Side-chain edits to a minibinder against profilin

The target is a profilin from the fish order Cypriniformes. Its site is a largely hydrophobic surface where helices from both ends of the chain meet several strands, with polar residues at the margins. The binder is a helical minibinder of 89 residues. All structures and binding outcomes described here are computed predictions, not measurements.

Target sequence: MNPFPRLLEDCLINTNNVESAAIIVSKTKNITGACNYTDSPEQTQKFLDAFKHLEATRRRGLVFRDQLYVCVRADQHSIYTKREGHGLILVKTSLYLIVATYSEDMYPSICVEAVEKLGK

Starting binder sequence: SYEEEKQKIKEKAKGASPKKQKLVKRAIKQTDKSKRVTEKAIKETKEELKKNPGSEELQLNLAIIKELLIFFLRPGLGTAMAILNSPHN

Folding the sequences together gives this model.
Amino acid sequence: MNPFPRLLEDCLINTNNVESAAIIVSKTKNITGACNYTDSPEQTQKFLDAFKHLEATRRRGLVFRDQLYVCVRADQHSIYTKREGHGLILVKTSLYLIVATYSEDMYPSICVEAVEKLGK
Amino acid sequence: SYEEEKQKIKEKAKGASPKKQKLVKRAIKQTDKSKRVTEKAIKETKEELKKNPGSEELQLNLAIIKELLIFFLRPGLGTAMAILNSPHN
């Protein structure tokens, strides 16, 4: 029973707030659920490294698909970054990582506020 | 809480244009649906966990679905508020 593809699809279709999303098991880097998202284990390792080095992430941002995203907020649970009207949000627990992307058409100031509440 | 934030948005929508009221109502309805679907998945996973209490997979799934509930609700209500705060649309 794998509920995650349907949950991600329903929320992406229903809200139009998330362009793509994935749930990744942190230890193995396996994608256990995804909607409109594919990436490599190397990209996943960069996400995990960003959580290991929060001060560096805040200063230097995060490379996603060979593009530098500026960090808006980072703490041990969430990292929000953006680049030219595109947003990348990471949410992490000890066991898993949730990746979500946004585009400029999705009201990015409100997505930032939502991430800030998650991180605090 | 979700219900408190939703009520604040509904009250603010009363002063908005008919077009904005329709868009906000749609955003809230979609978010309510996401909430119901995710809560059902939590309930079903808890029921399966009762049948197999030692399952590490079900324990992990339950933890993830609970976090997804929080992750889905805030951007949904945030979209409704963005509609209300926009200059004309």

Initially, the binder's second helix rests against target Leu7 and Cys11, while its third runs from target Phe4 across the strands to Ile110 and Ala114. Each variant is made from, and compared with, the best design so far, called the working design. Edited residues always belong to the binder.

With Gln30 to Glu, Ile65 to Phe and Gly78 to Tyr, the binder is predicted to hold the target far less firmly. Binder Ile65 sits against target Pro3, Phe4 and Leu7, whereas Gln30 is peripheral and Gly78 has no stable partner. An aromatic ring may fit poorly at position 65, but the variant has no reliable bound structure to confirm this.

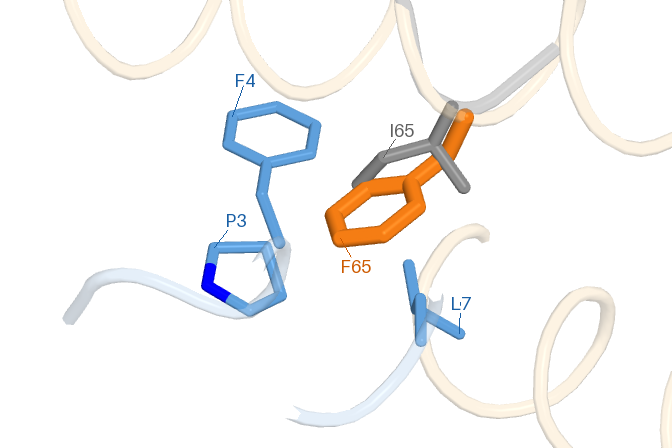
Ile65 to Phe overlaid on the earlier pose, with the old side chain gray, the new one orange, and target Pro3, Phe4 and Leu7 blue. Each close-up shows one of several predicted models, with close polar atoms joined by dashes; the discussion ignores those that don't recur across predictions.

The variant carrying Asn61 to Leu and Arg74 to Trp should bind much less avidly than the working design. Both edits replace polar third-helix residues, which meet target Phe4 and Ala114 respectively, with hydrophobic ones. No dependable binding mode emerges, so added hydrophobicity is no help here, although either edit could be responsible.

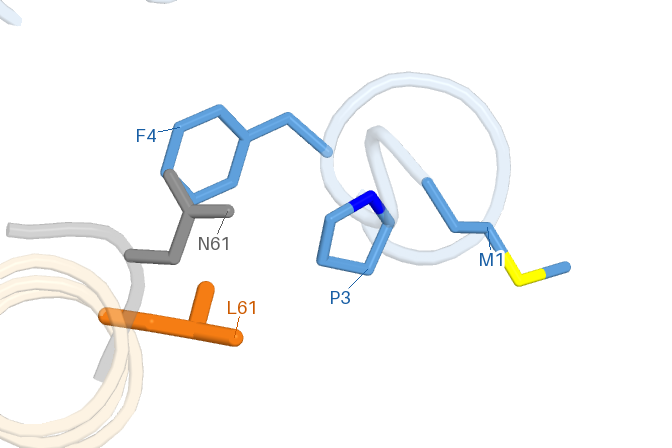
Asn61 to Leu beside target Met1, Pro3 and Phe4.

Changing Ser34 to Tyr and Met81 to Ile gives a binder expected to associate less readily. The small binder Ser34 lies against target Cys11, while binder Met81 makes no consistent contact. Tyrosine may be too large for the space beside the second helix, though the variant's placement is uncertain.

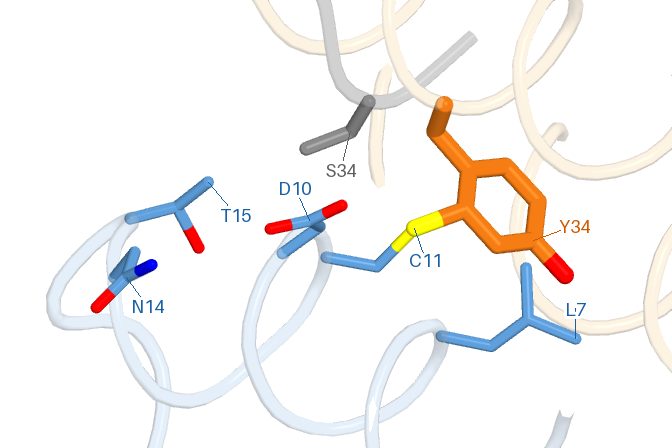
Ser34 to Tyr near target Leu7, Asp10, Cys11, Asn14 and Thr15.

The modelled interaction of the variant with Gln30 to His, Gly78 to Met and Met81 to Trp loses strength against the working design. Binder position 30 gives up a glancing contact with target Asn14 and Thr15, and position 81 stays unengaged. The new methionine reaches target Glu113, a charged partner that probably offers it little. These modest changes do not clearly explain the decline.

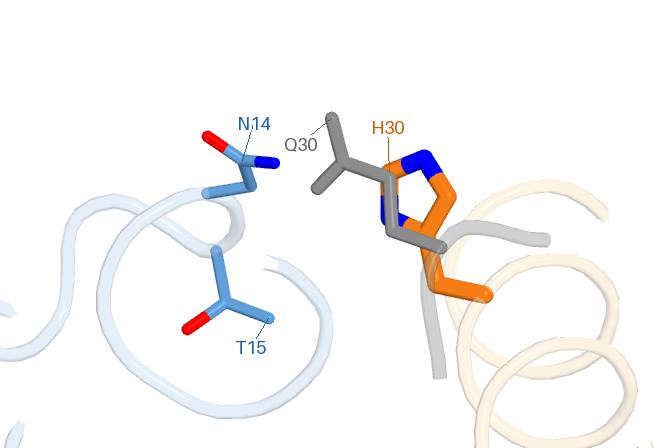
Gln30 to His with target Asn14 and Thr15.

One would expect the variant combining Ser34 to Gly and Leu68 to Ala to bind more weakly. Binder Leu68 covers target Phe4 and Ile23 in the middle of the site, and alanine has much less reach. Glycine removes the side chain facing target Cys11 and tends to loosen helices. Either effect could explain why no well-defined complex is predicted.

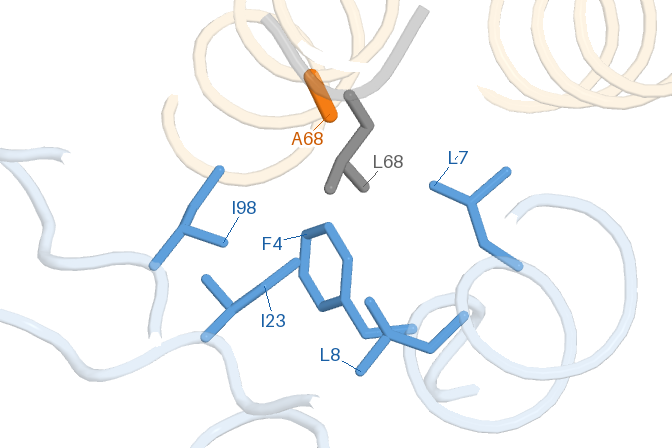
Leu68 to Ala among target Phe4, Leu7, Leu8, Ile23 and Ile98.

When Val37 to Leu, Leu68 to Phe and Thr79 to Phe are applied, binding is predicted to weaken. Beforehand, binder Val37 only grazes target Leu7 and Asp10, and binder Thr79 grazes target Ile110. Every edit adds bulk, and the new arrangement is unresolved. Leucine may be the size that suits position 68, although both its smaller and larger replacements come with other edits.

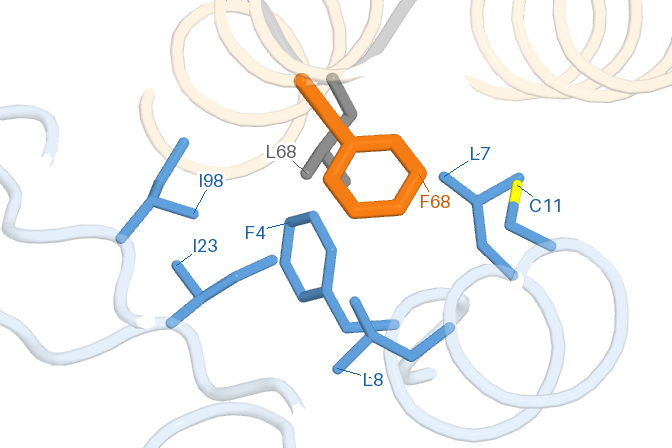
Leu68 to Phe among target Phe4, Leu7, Cys11, Ile23 and Ile98.

With Glu44 to Asp and Ile64 to Met, the binder is predicted to hold the target more firmly. Binder position 44 has no steady partner before or after. At position 64, isoleucine contacts target Phe4, Ile23 and Tyr96, and methionine exchanges the Ile23 contact for target Val25 and Leu95. Its longer, flexible chain plausibly follows this hydrophobic patch better, though the edits are not separated. Both enter the working design.

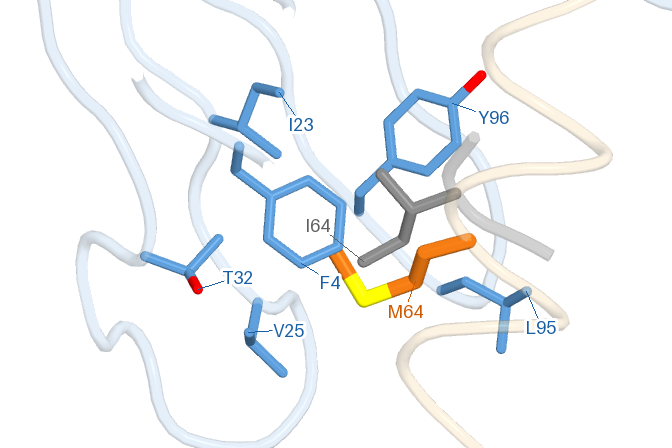
Ile64 to Met with target Phe4, Ile23, Val25, Leu95 and Tyr96.

The variant carrying Ala63 to Arg and Ile83 to His should bind less avidly than the new working design. Arginine merely brushes target Leu95, as alanine does. Histidine loses a faint contact with target Tyr107, and binder Thr79 also parts from that residue, suggesting that the far end of the third helix sits less well.

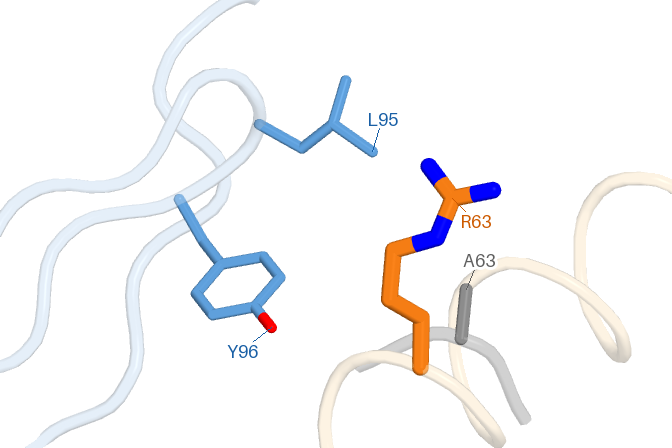
Ala63 to Arg beside target Leu95 and Tyr96.

Changing Ile65 to Trp, Glu67 to His and Arg74 to Tyr gives a binder expected to associate far less readily. In the working design, binder Glu67 hydrogen-bonds to target Thr93 and lies along Leu95 and Tyr96, while binder Arg74 skims target Glu113 and Lys117. The variant cannot be placed reliably. Loss of the hydrogen bond and crowding by tryptophan near target Phe4 are both plausible causes.

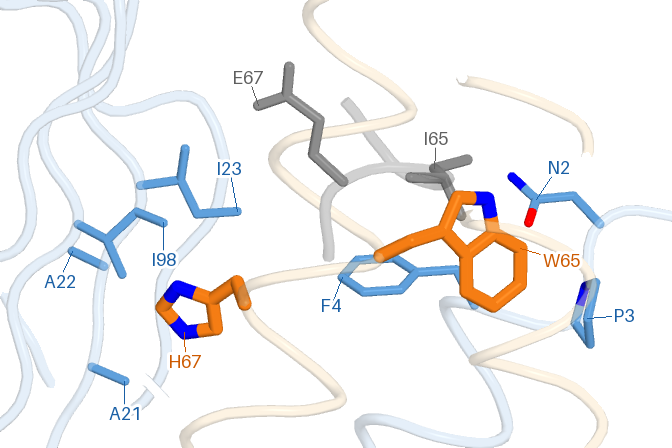
Ile65 to Trp and Glu67 to His with target Pro3, Phe4, Ile23 and Ile98.

The modelled interaction of the variant with Leu60 to Ala, Met64 to Gln and Glu67 to Phe loses much of its strength. All the original residues border target Leu95, and no trustworthy pose remains after the edits. Glutamine brings a polar amide to a hydrophobic patch, while phenylalanine cannot hydrogen-bond to target Thr93, so the chemistry may be mismatched in both places.

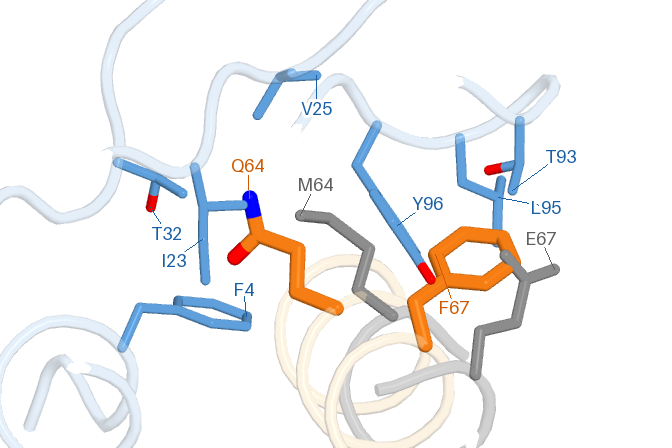
Glu67 to Phe and Met64 to Gln overlaid on the earlier pose, near target Phe4, Val25, Thr93, Leu95 and Tyr96.

One would expect the variant combining Ala41 to Gly and Ile65 to Val to bind far more weakly. The original side chains converge on target Leu7 from the second and third helices. Each edit removes just one carbon, yet the complex becomes ill-defined. Close packing here may be important, and glycine may also destabilize the second helix.

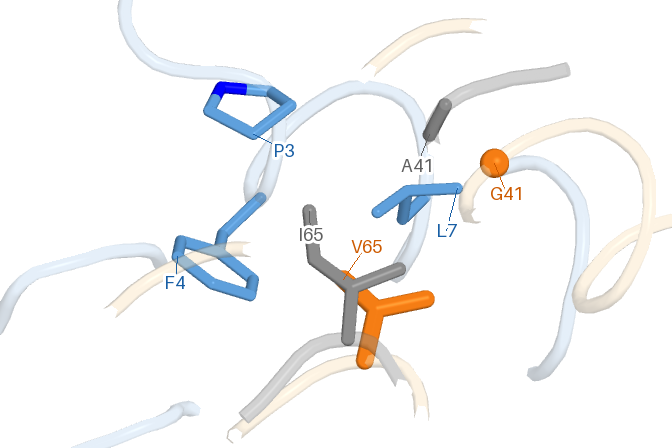
Ile65 to Val and Ala41 to Gly beside target Pro3, Phe4 and Leu7.

When Glu47 to Lys and Met64 to Ile are applied, binding is predicted to weaken. Binder position 47 forms no lasting contact either way. The restored isoleucine keeps target Phe4 and Tyr96 but loses Val25 and Leu95, and binder Phe71 separates from target Leu118. Since binder Asp44 is retained, this supports methionine as the source of the earlier gain, although the charge reversal could contribute to the decline.

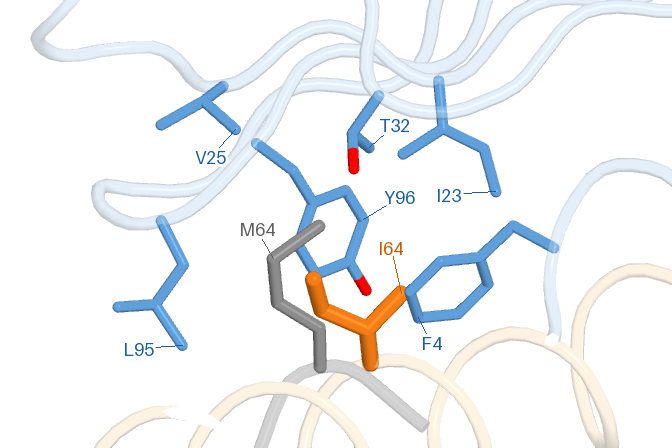
Met64 to Ile with target Phe4, Ile23, Val25, Leu95 and Tyr96.

With Lys10 to Gln, Glu47 to Ala and Pro75 to Ala, the binder is predicted to hold the target far more firmly. Binder positions 10 and 47, in the first and second helices, do not engage the target. Binder Pro75 rests on target Ile110, whereas alanine lightly touches target Ala114 and Leu118, and binder Thr79 shifts from target Tyr107 to Ile110. These contacts alone hardly account for so large a gain. Proline interrupts backbone hydrogen bonding, so its removal may let the third helix lie more regularly across the site. All three edits are carried forward.

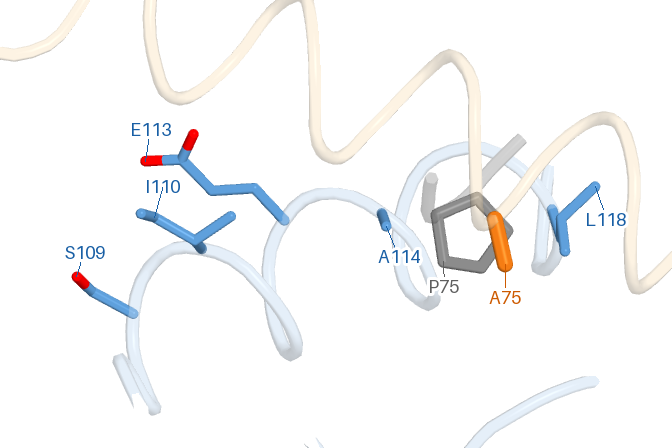
Pro75 to Ala near target Ile110, Glu113, Ala114 and Leu118.

The variant carrying Leu60 to Lys, Met64 to Arg and Arg74 to Lys should bind much less avidly than this working design. Before the edits, binder Met64 lies among target Phe4, Ile23, Val25 and Leu95, with binder Leu60 at the patch's edge and binder Arg74 against target Leu118. The new contacts are uncertain, but burying positive charge in that nonpolar patch would probably be costly.

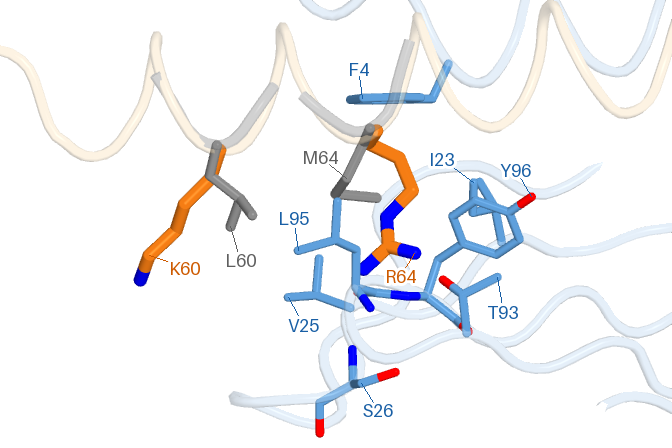
Met64 to Arg and Leu60 to Lys overlaid on the earlier pose, near target Phe4, Ile23, Val25 and Leu95.

Changing Ala41 to Leu and Phe72 to Met gives a binder expected to associate far less readily. Binder Ala41 meets target Leu7, and binder Phe72 spreads over target Leu7, Cys11 and Leu12. Leucine may overfill a tight space while methionine gives up a broad aromatic face. Without a credible bound structure, neither explanation can be preferred.

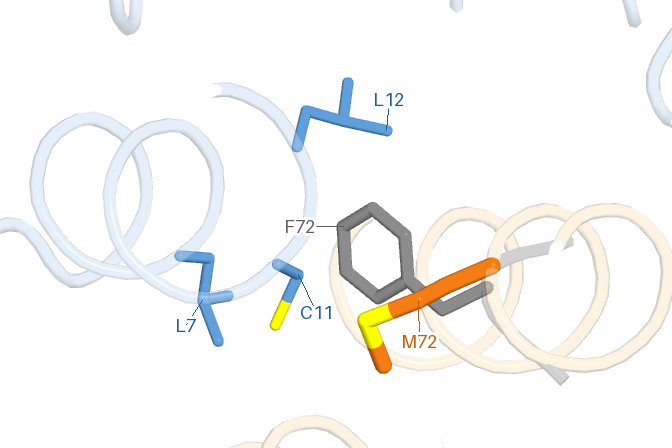
Phe72 to Met overlaid on the earlier pose, with target Leu7, Cys11 and Leu12.

The modelled interaction of the variant with Gln10 to Lys, Lys43 to Glu and Ala47 to Lys keeps roughly the strength of the working design, which stays unchanged. None of these positions steadily contacts the target, and binder Glu48 leaves target Met1 at little apparent cost. Binder Gln10 and Ala47 thus seem dispensable. That points to Pro75 to Ala as the likely source of the earlier large gain, although a benefit from removing Glu47 is not excluded.

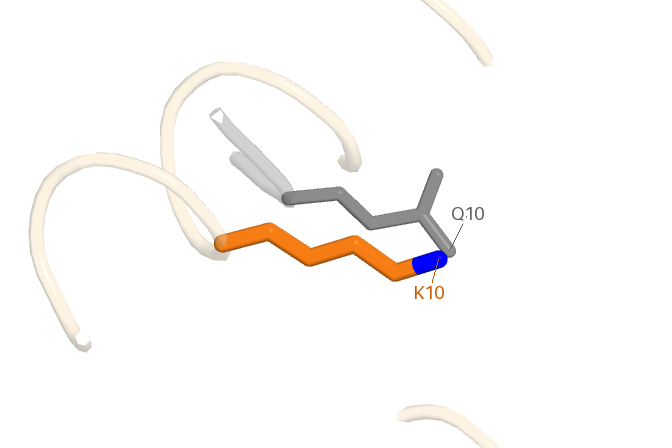
Gln10 to Lys, with no target residue close enough to be drawn.

One would expect the variant combining Glu48 to Gln, Phe71 to Met and Phe72 to Ile to bind far more weakly. Binder position 71 retains target Ile98 and Leu118 but loses Leu12 and Val91, position 72 keeps only target Cys11, and position 48 releases target Met1. Elsewhere, the hydrogen bond to target Thr93 disappears, and binder Leu68 trades target Phe4 and Tyr96 for Leu7. The paired rings therefore appear both to fill the site and to position their neighbors.

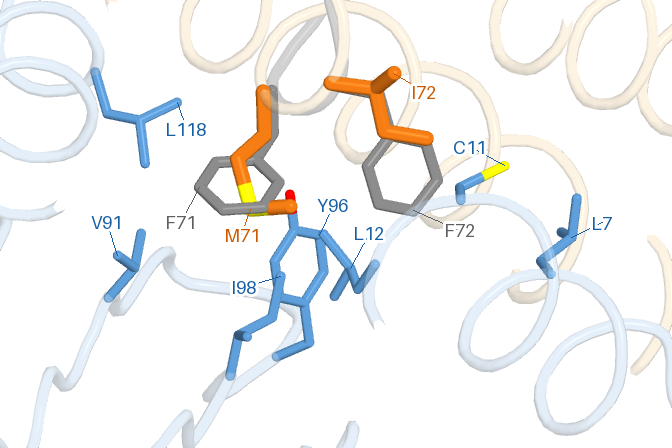
Phe71 to Met and Phe72 to Ile among target Leu7, Cys11, Leu12, Val91, Ile98 and Leu118.

When Ile65 to Tyr and Ala82 to Phe are applied, binding is predicted to weaken sharply. Tyrosine still meets target Pro3, Phe4 and Leu7, while binder position 82 moves from target Ile110 to Glu113 and Ala114. Binder Thr38 and Ala41 lose target Leu7, which binder Val37 now contacts, and binder Glu48 loses target Met1. The added bulk seems to displace the second helix.

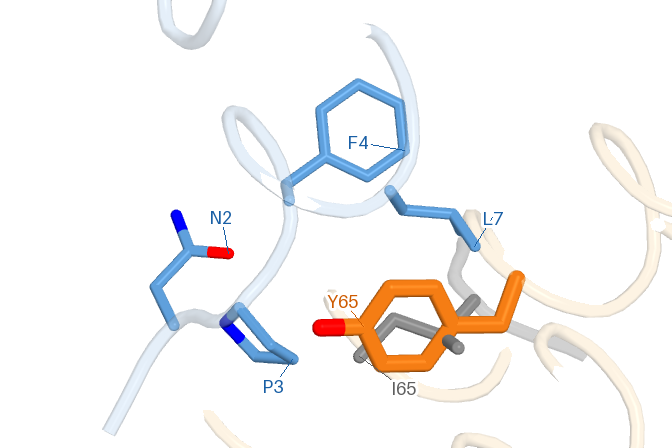
Ile65 to Tyr beside target Asn2, Pro3, Phe4 and Leu7.

The best design overall carries Lys10 to Gln, Glu44 to Asp, Glu47 to Ala, Ile64 to Met and Pro75 to Ala. It is predicted to bind far better than the starting design, with a confidently modelled interface.

Final binder sequence: SYEEEKQKIQEKAKGASPKKQKLVKRAIKQTDKSKRVTEKAIKDTKAELKKNPGSEELQLNLAMIKELLIFFLRAGLGTAMAILNSPHN

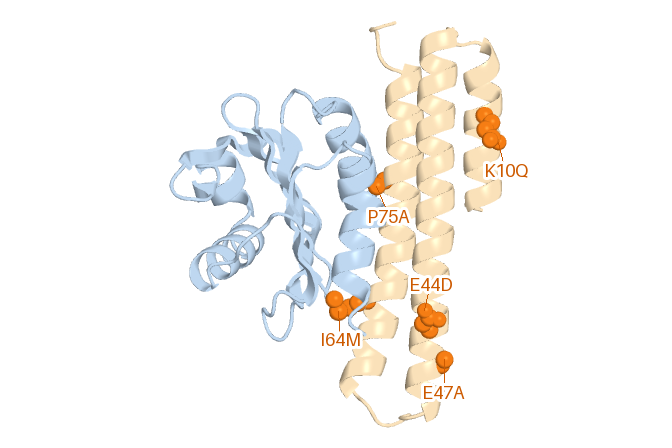
The whole final complex, with the target pale blue, the binder pale orange and side chains that differ from the start shown as orange spheres.

The predictions favor a binder whose third helix, free of proline at position 75, presents a closely fitted hydrophobic face. Flexible, nonpolar Met64 spans the patch at target Phe4, Ile23, Val25 and Leu95. The binder's aliphatic Ile65 and Leu68 flank target Phe4, and its aromatic Phe71 and Phe72 cover the surface from target Leu7 and Leu12 to Ile98 and Leu118. At the margins, binder Glu67 accepts a hydrogen bond from target Thr93, binder Asn61 and Arg74 add packing, and binder Thr79 and Ala82 rest on target Ile110. On the second helix, small side chains at positions 34, 38 and 41 suit the approach to target Leu7 and Cys11.

Because the edits come in groups, preferences at single positions remain inferences. Within that limit, the predictions disfavor polar or charged residues at binder position 64, aromatic rings or valine at 65, size changes at 34, 41 and 68, and removal of the carboxylate at 67 or the rings at 71 and 72.